# Tuning a nanobody against a Hyphomicrobiales response regulator

The starting design is a nanobody that sits against two helices and the N-terminal tail of its target, a response regulator from Hyphomicrobiales (possibly just one domain of it). All structures and binding effects here are computed, not measured, and may be mistaken.

Target: MTSFGPPATSANGSDTGAADRAGRAAGGGRPTRILIVEDEYLIALDVENRLLDAGFEVIGIAVTASEAISMAVSGSPDLAIMDIRLADRTDGVQAAIELFAMLGVRSIFASAHADDRTRERAAAASPIGWLQKPYSAEALINLIRQHLE

Starting nanobody: QVQLVESGGGSVQAGGSLRLSCAASGQTSSIIAVGWFRQAPGKEREGVAALFPRIGYTYYADSVKGRFTVSLDNAKNTVYLQMNSLKPEDTALYYCAAAVRPLRRVTDESDYDYWGQGTQVTVSA

Here is the predicted structure of the unmutated complex.
Amino acid sequence: MTSFGPPATSANGSDTGAADRAGRAAGGGRPTRILIVEDEYLIALDVENRLLDAGFEVIGIAVTASEAISMAVSGSPDLAIMDIRLADRTDGVQAAIELFAMLGVRSIFASAHADDRTRERAAAASPIGWLQKPYSAEALINLIRQHLE
Amino acid sequence: QVQLVESGGGSVQAGGSLRLSCAASGQTSSIIAVGWFRQAPGKEREGVAALFPRIGYTYYADSVKGRFTVSLDNAKNTVYLQMNSLKPEDTALYYCAAAVRPLRRVTDESDYDYWGQGTQVTVSA
Repeated sequence: MTSFGPPATSANGSDTGAADRAGRAAGGGRPTRILIVEDEYLIALDVENRLLDAGFEVIGIAVTASEAISMAVSGSPDLAIMDIRLADRTDGVQAAIELFAMLGVRSIFASAHADDRTRERAAAASPIGWLQKPYSAEALINLIRQHLE
Repeated sequence: QVQLVESGGGSVQAGGSLRLSCAASGQTSSIIAVGWFRQAPGKEREGVAALFPRIGYTYYADSVKGRFTVSLDNAKNTVYLQMNSLKPEDTALYYCAAAVRPLRRVTDESDYDYWGQGTQVTVSA
């Protein structure tokens, strides 16, 4: 692999998120735009409904890593809700790393189990936070709102 | 620092094809995305295509989807825009641009840090 693009680990492991927050300030007259990345239909629908009820916009539901990237490029979400395990065993941690490196989009990770190795790898995505499944809508919404403050 | 030079513009009849080139030099390994923009007389500049070199992802505006193709020649540090089935409304000054920081929107010109000088494409009826 030559020349174009950053090394896999070089993009924005640090607080380049300053541009994201400044450029995406909540309260600029529109709701925060969220991408849901979750391959289980009933879970994705429940999360979507809860976010809509809380006043957020949901730009879509992606079920694979490649779909998440495509939707984020075209839809410009402010953040993603990222299930670590996705359809066809695609890697939600890698998807979150790419979203952050290319688009400055940070993720809230959702997982039933996240060992130390997974959390270490995910640090490159500059995660907003972690939720252990099953999580309450209140916990999710609080984490989003704390990020936006 | 990144420098970009476009070439390949010209005049063609509707239905014809052109291939634009965007030769990049300098710190090209810092490039996250290359975008193609165009500006017709009296109109605002609009993004029409983009390429994320590291993962090979390509984006196309609806107005050009299926007709334009972006590709990369890493050996030459050159991005190409192949434009087929050209229409008079594709007449514009075409620019390539490079982002070295994360992009908020792939079509937002303010997210691109380096710009070429542009190459004219004219499509006659």

Residues are numbered sequentially along each chain, not by an antibody scheme. The nanobody's CDR2 covers the target's I69, S70, V73, M102 and L103, while CDR3 runs along target residues 101 to 104. Binder V34, P53, L72 and V79 surround F4 in the target's tail. Each step edits the best design so far, called the baseline.

## 1. What do Y59N and R104K do together?

The variant is about as good a predicted binder as the baseline, which stays. In CDR2, Y59 rests on target V73, whereas the shorter N59 only grazes target S74. In CDR3, K104 keeps the hydrogen bond to target S76's backbone but leaves the like-charged R24 and R30 of the target. Lost packing and eased repulsion may cancel, though the pose also shifts.

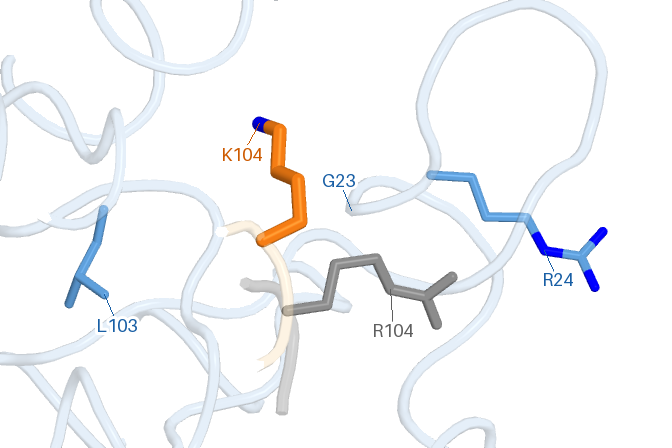
R104K near target G23, R24 and L103, with the old side chain gray, the new one orange and target residues blue. Each close-up shows one of several predicted models, with close polar atoms joined by dashes; the discussion ignores those that don't recur across predictions.

## 2. How does L103P fare in CDR3?

L103P makes a far poorer predicted binder and is dropped. Binder L103 shares a backbone hydrogen bond with target M102, and the variant has no reliable pose. Proline lacks an amide hydrogen and restricts the backbone, which may unsettle the loop in this design.

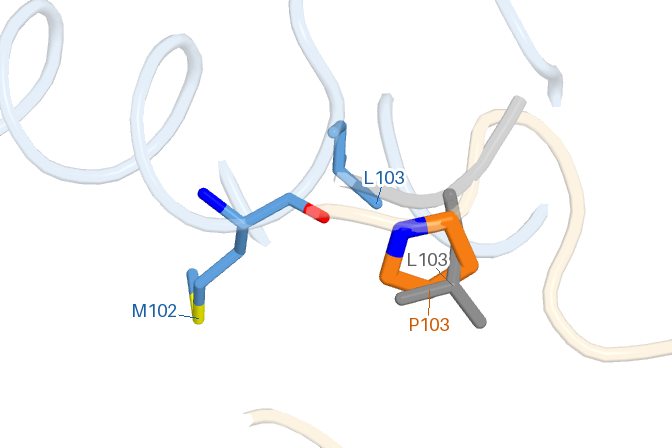
L103P laid onto the baseline pose, beside target M102 and L103.

## 3. What comes of I55L in CDR2?

With I55L, the nanobody is a far better predicted binder and becomes the baseline. I55 lies against target I69 and M102, while L55 lies against E98. Binder Y57 gives up V73 and its hydrogen bond to S70, but picks up target S66, I69 and M102. Binder I32 loses M102. Moving the side chain's branch outward may let CDR2 settle differently on the helices.

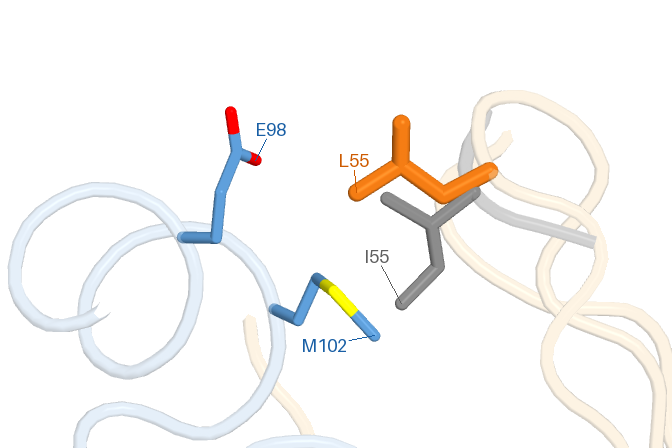
I55L by target E98 and M102, with the old binder laid onto the new pose.

## 4. What about R104K alone?

It is neither a better nor a poorer predicted binder to any clear degree, and is not kept. In this baseline, binder R104 forms a salt bridge with target D78. K104 merely brushes target S76 and L103, the pose shifts, and binder Y57 loses M102. The salt bridge appears dispensable.

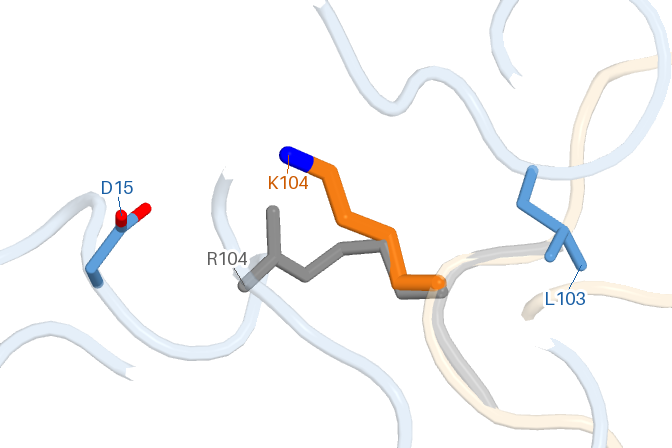
R104K with target D15 and L103, the old binder laid onto the new pose.

## 5. How do Y57L and L103F work as a pair?

The pair gives a much poorer predicted binder, so the baseline stands. Binder Y57 spans target S66, I69, S70 and M102, a surface leucine may be too small to cover. The other edit adds bulk where CDR3 hydrogen-bonds to M102. No dependable pose emerges, and either edit could be responsible.

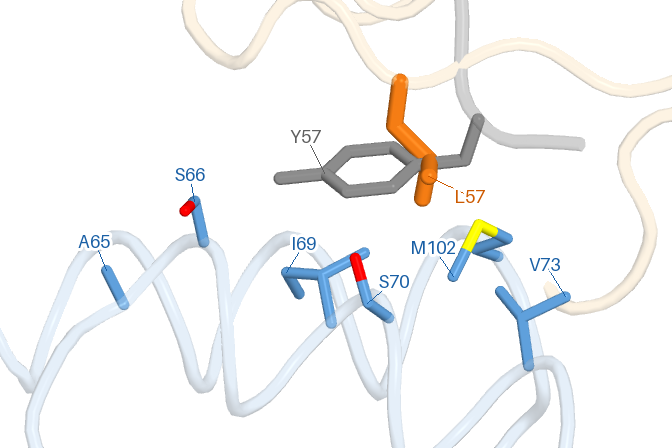
Y57L among target A65, S66, I69, S70, V73 and M102.

## 6. What happens with P102L in CDR3?

This variant is a far poorer predicted binder and is set aside. Binder P102 nestles against target A101 and L103, but with leucine the complex cannot be placed with confidence. Both residues are nonpolar, so the ring's shape or stiffness is probably what matters.

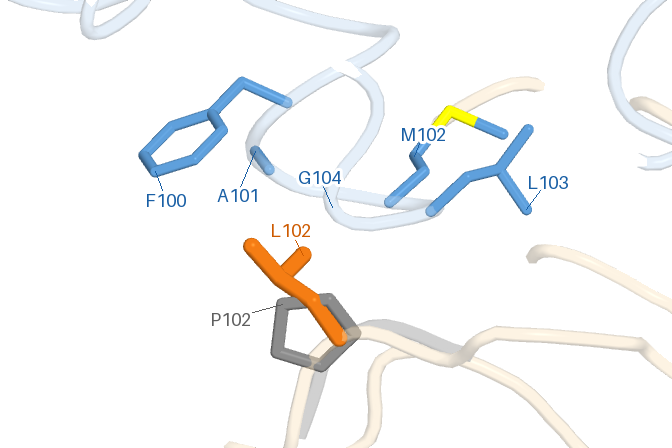
P102L laid onto the baseline pose, beside target residues 100 to 104.

## 7. What do Y57A and P102I do?

Together they yield a much poorer predicted binder, also discarded. Alanine removes the ring covering target I69 and M102, and isoleucine replaces the proline next to target A101 and L103. The pose is uncertain, and the two effects cannot be separated.

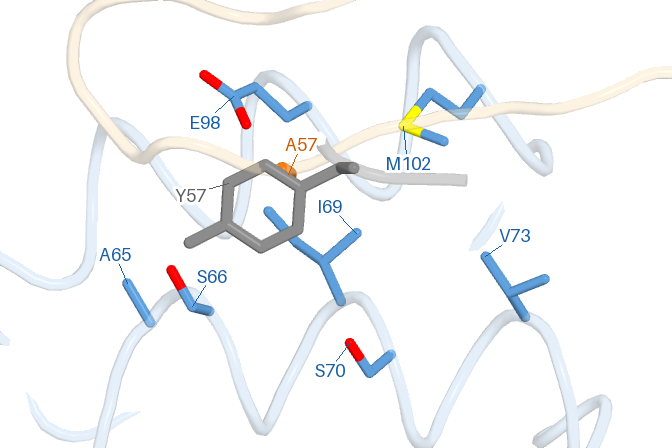
Y57A with target A65, S66, I69, S70, V73, E98 and M102.

## 8. How does F52L combine with L103P?

The combination is a far poorer predicted binder than the baseline, which is unchanged. In CDR2, F52 bridges target V73, M102 and L103, a nonpolar patch well suited to a broad ring. The variant shrinks that ring, alters the CDR3 backbone that bonds to M102, and finds no convincing pose. Step 2 suggests the proline could account for this by itself.

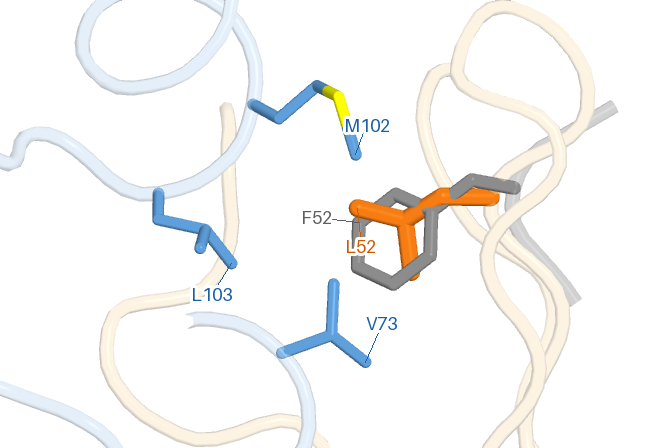
F52L laid onto the baseline pose, facing target V73, M102 and L103.

## 9. What is the effect of L103Y?

A much poorer predicted binder results, and leucine stays. Binder L103 meets target M102 through its backbone, a bond tyrosine could also make, yet the variant's pose is unreliable. The contacts do not explain this, though a large ring may distort the loop.

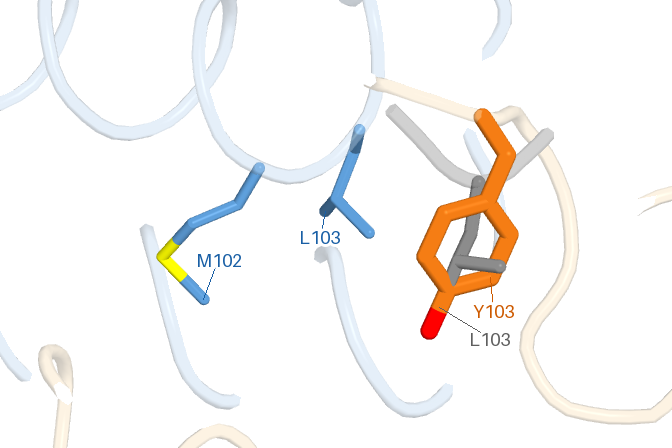
L103Y laid onto the baseline pose, near target M102 and L103.

## 10. How does F52L fare with L103I?

This pair is a far poorer predicted binder and is not carried forward. Binder I103 keeps the backbone bond to target M102, but L52 loses V73 and M102 and hardly reaches target L103. Binder I32 and R54 gain M102 and L55 gains I69, while R54 loses its salt bridge to E98 and Y57 leaves S66 and I69. The missing ring is a plausible cause, although F52L is never tested alone.

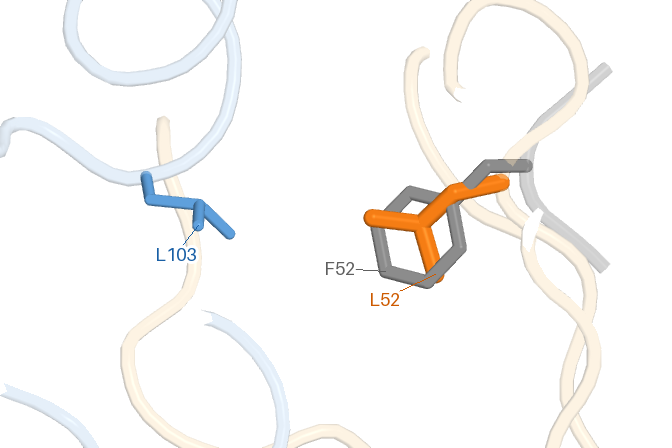
F52L beside target L103, with the old binder laid onto the new pose.

## 11. What follows from F52I and V106Y?

The nanobody becomes a much poorer predicted binder, so neither edit is kept. Binder 52 again loses its ring over the nonpolar patch. In CDR3, V106 only skims target V73, and tyrosine might crowd that spot. Without a trustworthy pose, the cause remains open.

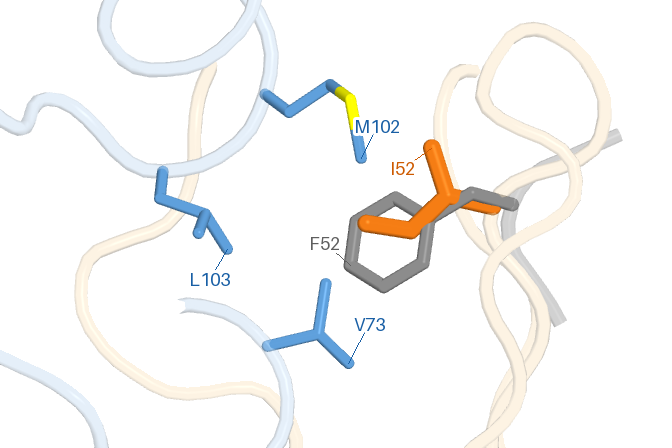
F52I laid onto the baseline pose, by target V73, M102 and L103.

## 12. What do L55F and L103P do together?

They make a better predicted binder, and both enter the baseline. Where L55 rests only on target E98, F55 also covers A101 and M102. Binder P103 loses the backbone bond and just brushes target M102 and L103. Binder I32 regains M102 and Y59 packs against V73, while the R54–E98 salt bridge, the Y57–S70 contact and the P102–A101 contact disappear.

The larger ring may compensate for a proline that is costly in step 2. L55F is not tested alone, however, so the credit belongs to the pair.

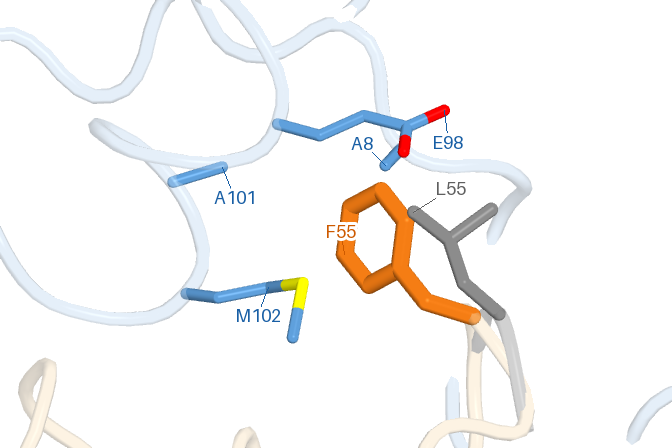
L55F with target A8, E98, A101 and M102, the old binder laid onto the new pose.

## 13. What does Y59N do on its own?

Y59N is a poorer predicted binder and is dropped. Binder Y59 now lies across target V73 and S74, whereas N59 reaches only V73. New contacts from binder V79 to target F4 and binder P102 to target G104 do not make up the difference. The ring's reach may matter more here than in step 1, which has a different baseline and a second edit.

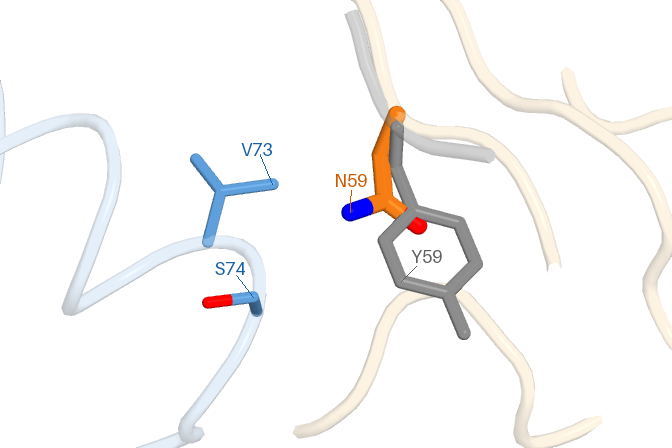
Y59N beside target V73 and S74.

## 14. How does Y57F fare?

Removing the hydroxyl gives a poorer predicted binder, so tyrosine stays. F57 sits on target I69 and M102 just as Y57 does, and binder R104 even gains a hydrogen bond to target L103's backbone. These contacts leave the decline unexplained.

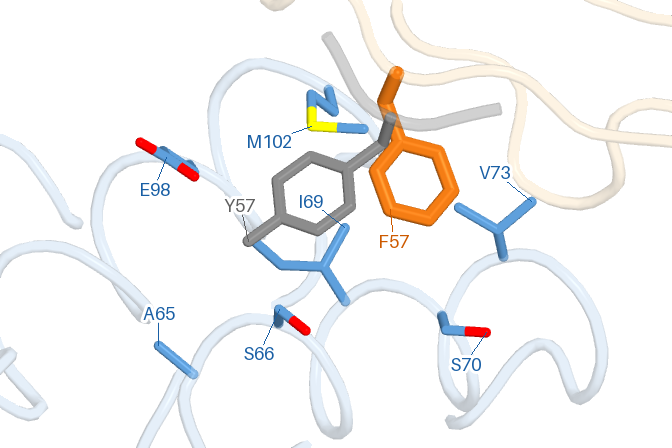
Y57F among target A65, S66, I69, S70, V73, E98 and M102.

## 15. What comes of Y59P?

It is a far poorer predicted binder, and the baseline holds. The ring over target V73 and S74 is gone, and no credible pose remains. Since asparagine costs less, proline probably also disturbs the backbone at this end of CDR2.

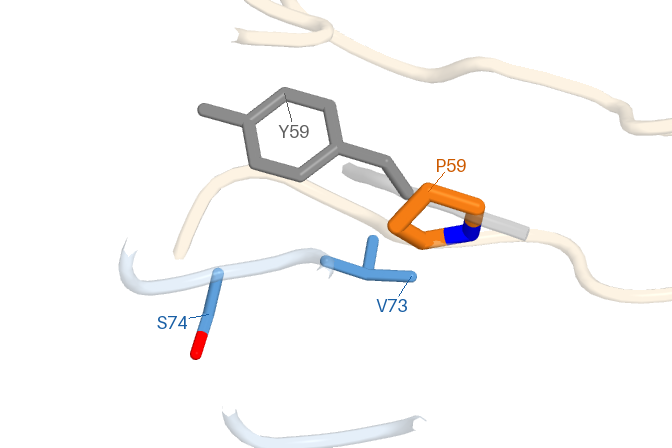
Y59P next to target V73 and S74.

## What does this target want from a binder?

The best design comes from step 12. It differs from the start by I55F and L103P and is a far better predicted binder, with a confidently modelled interface.

Final nanobody: QVQLVESGGGSVQAGGSLRLSCAASGQTSSIIAVGWFRQAPGKEREGVAALFPRFGYTYYADSVKGRFTVSLDNAKNTVYLQMNSLKPEDTALYYCAAAVRPPRRVTDESDYDYWGQGTQVTVSA

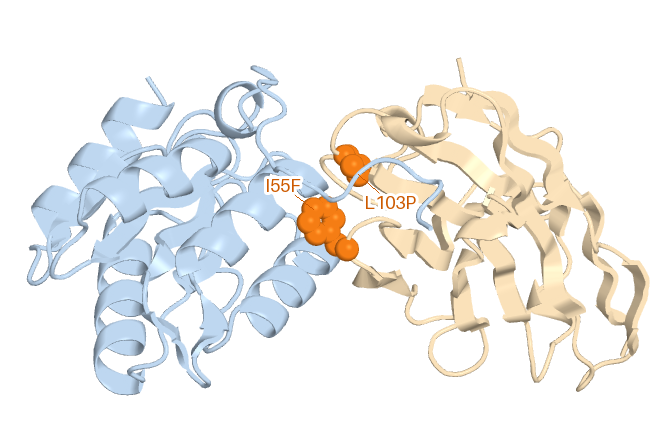
The final complex, with the target pale blue, the binder pale orange and the side chains that differ from the start as orange spheres.

The predictions favor aromatic CDR2 side chains over the target's two helices: F52 on V73, M102 and L103; F55 on E98, A101 and M102; Y57 on I69 and M102; and Y59 on V73 and S74. At binder 55, leucine also does much better than isoleucine. In CDR3, they favor P102 against target L103. The target's F4 is held by nonpolar binder I31, P53 and L72, though no step tests these.

The salt bridges appear optional, and lysine at binder 104 changes little. The predictions argue against replacing P102, Y57 or Y59, and against aromatics at binder 103. Smaller side chains at binder 52 also look unfavorable, though they are only tried in pairs. Proline at binder 103 is favored only in the company of F55.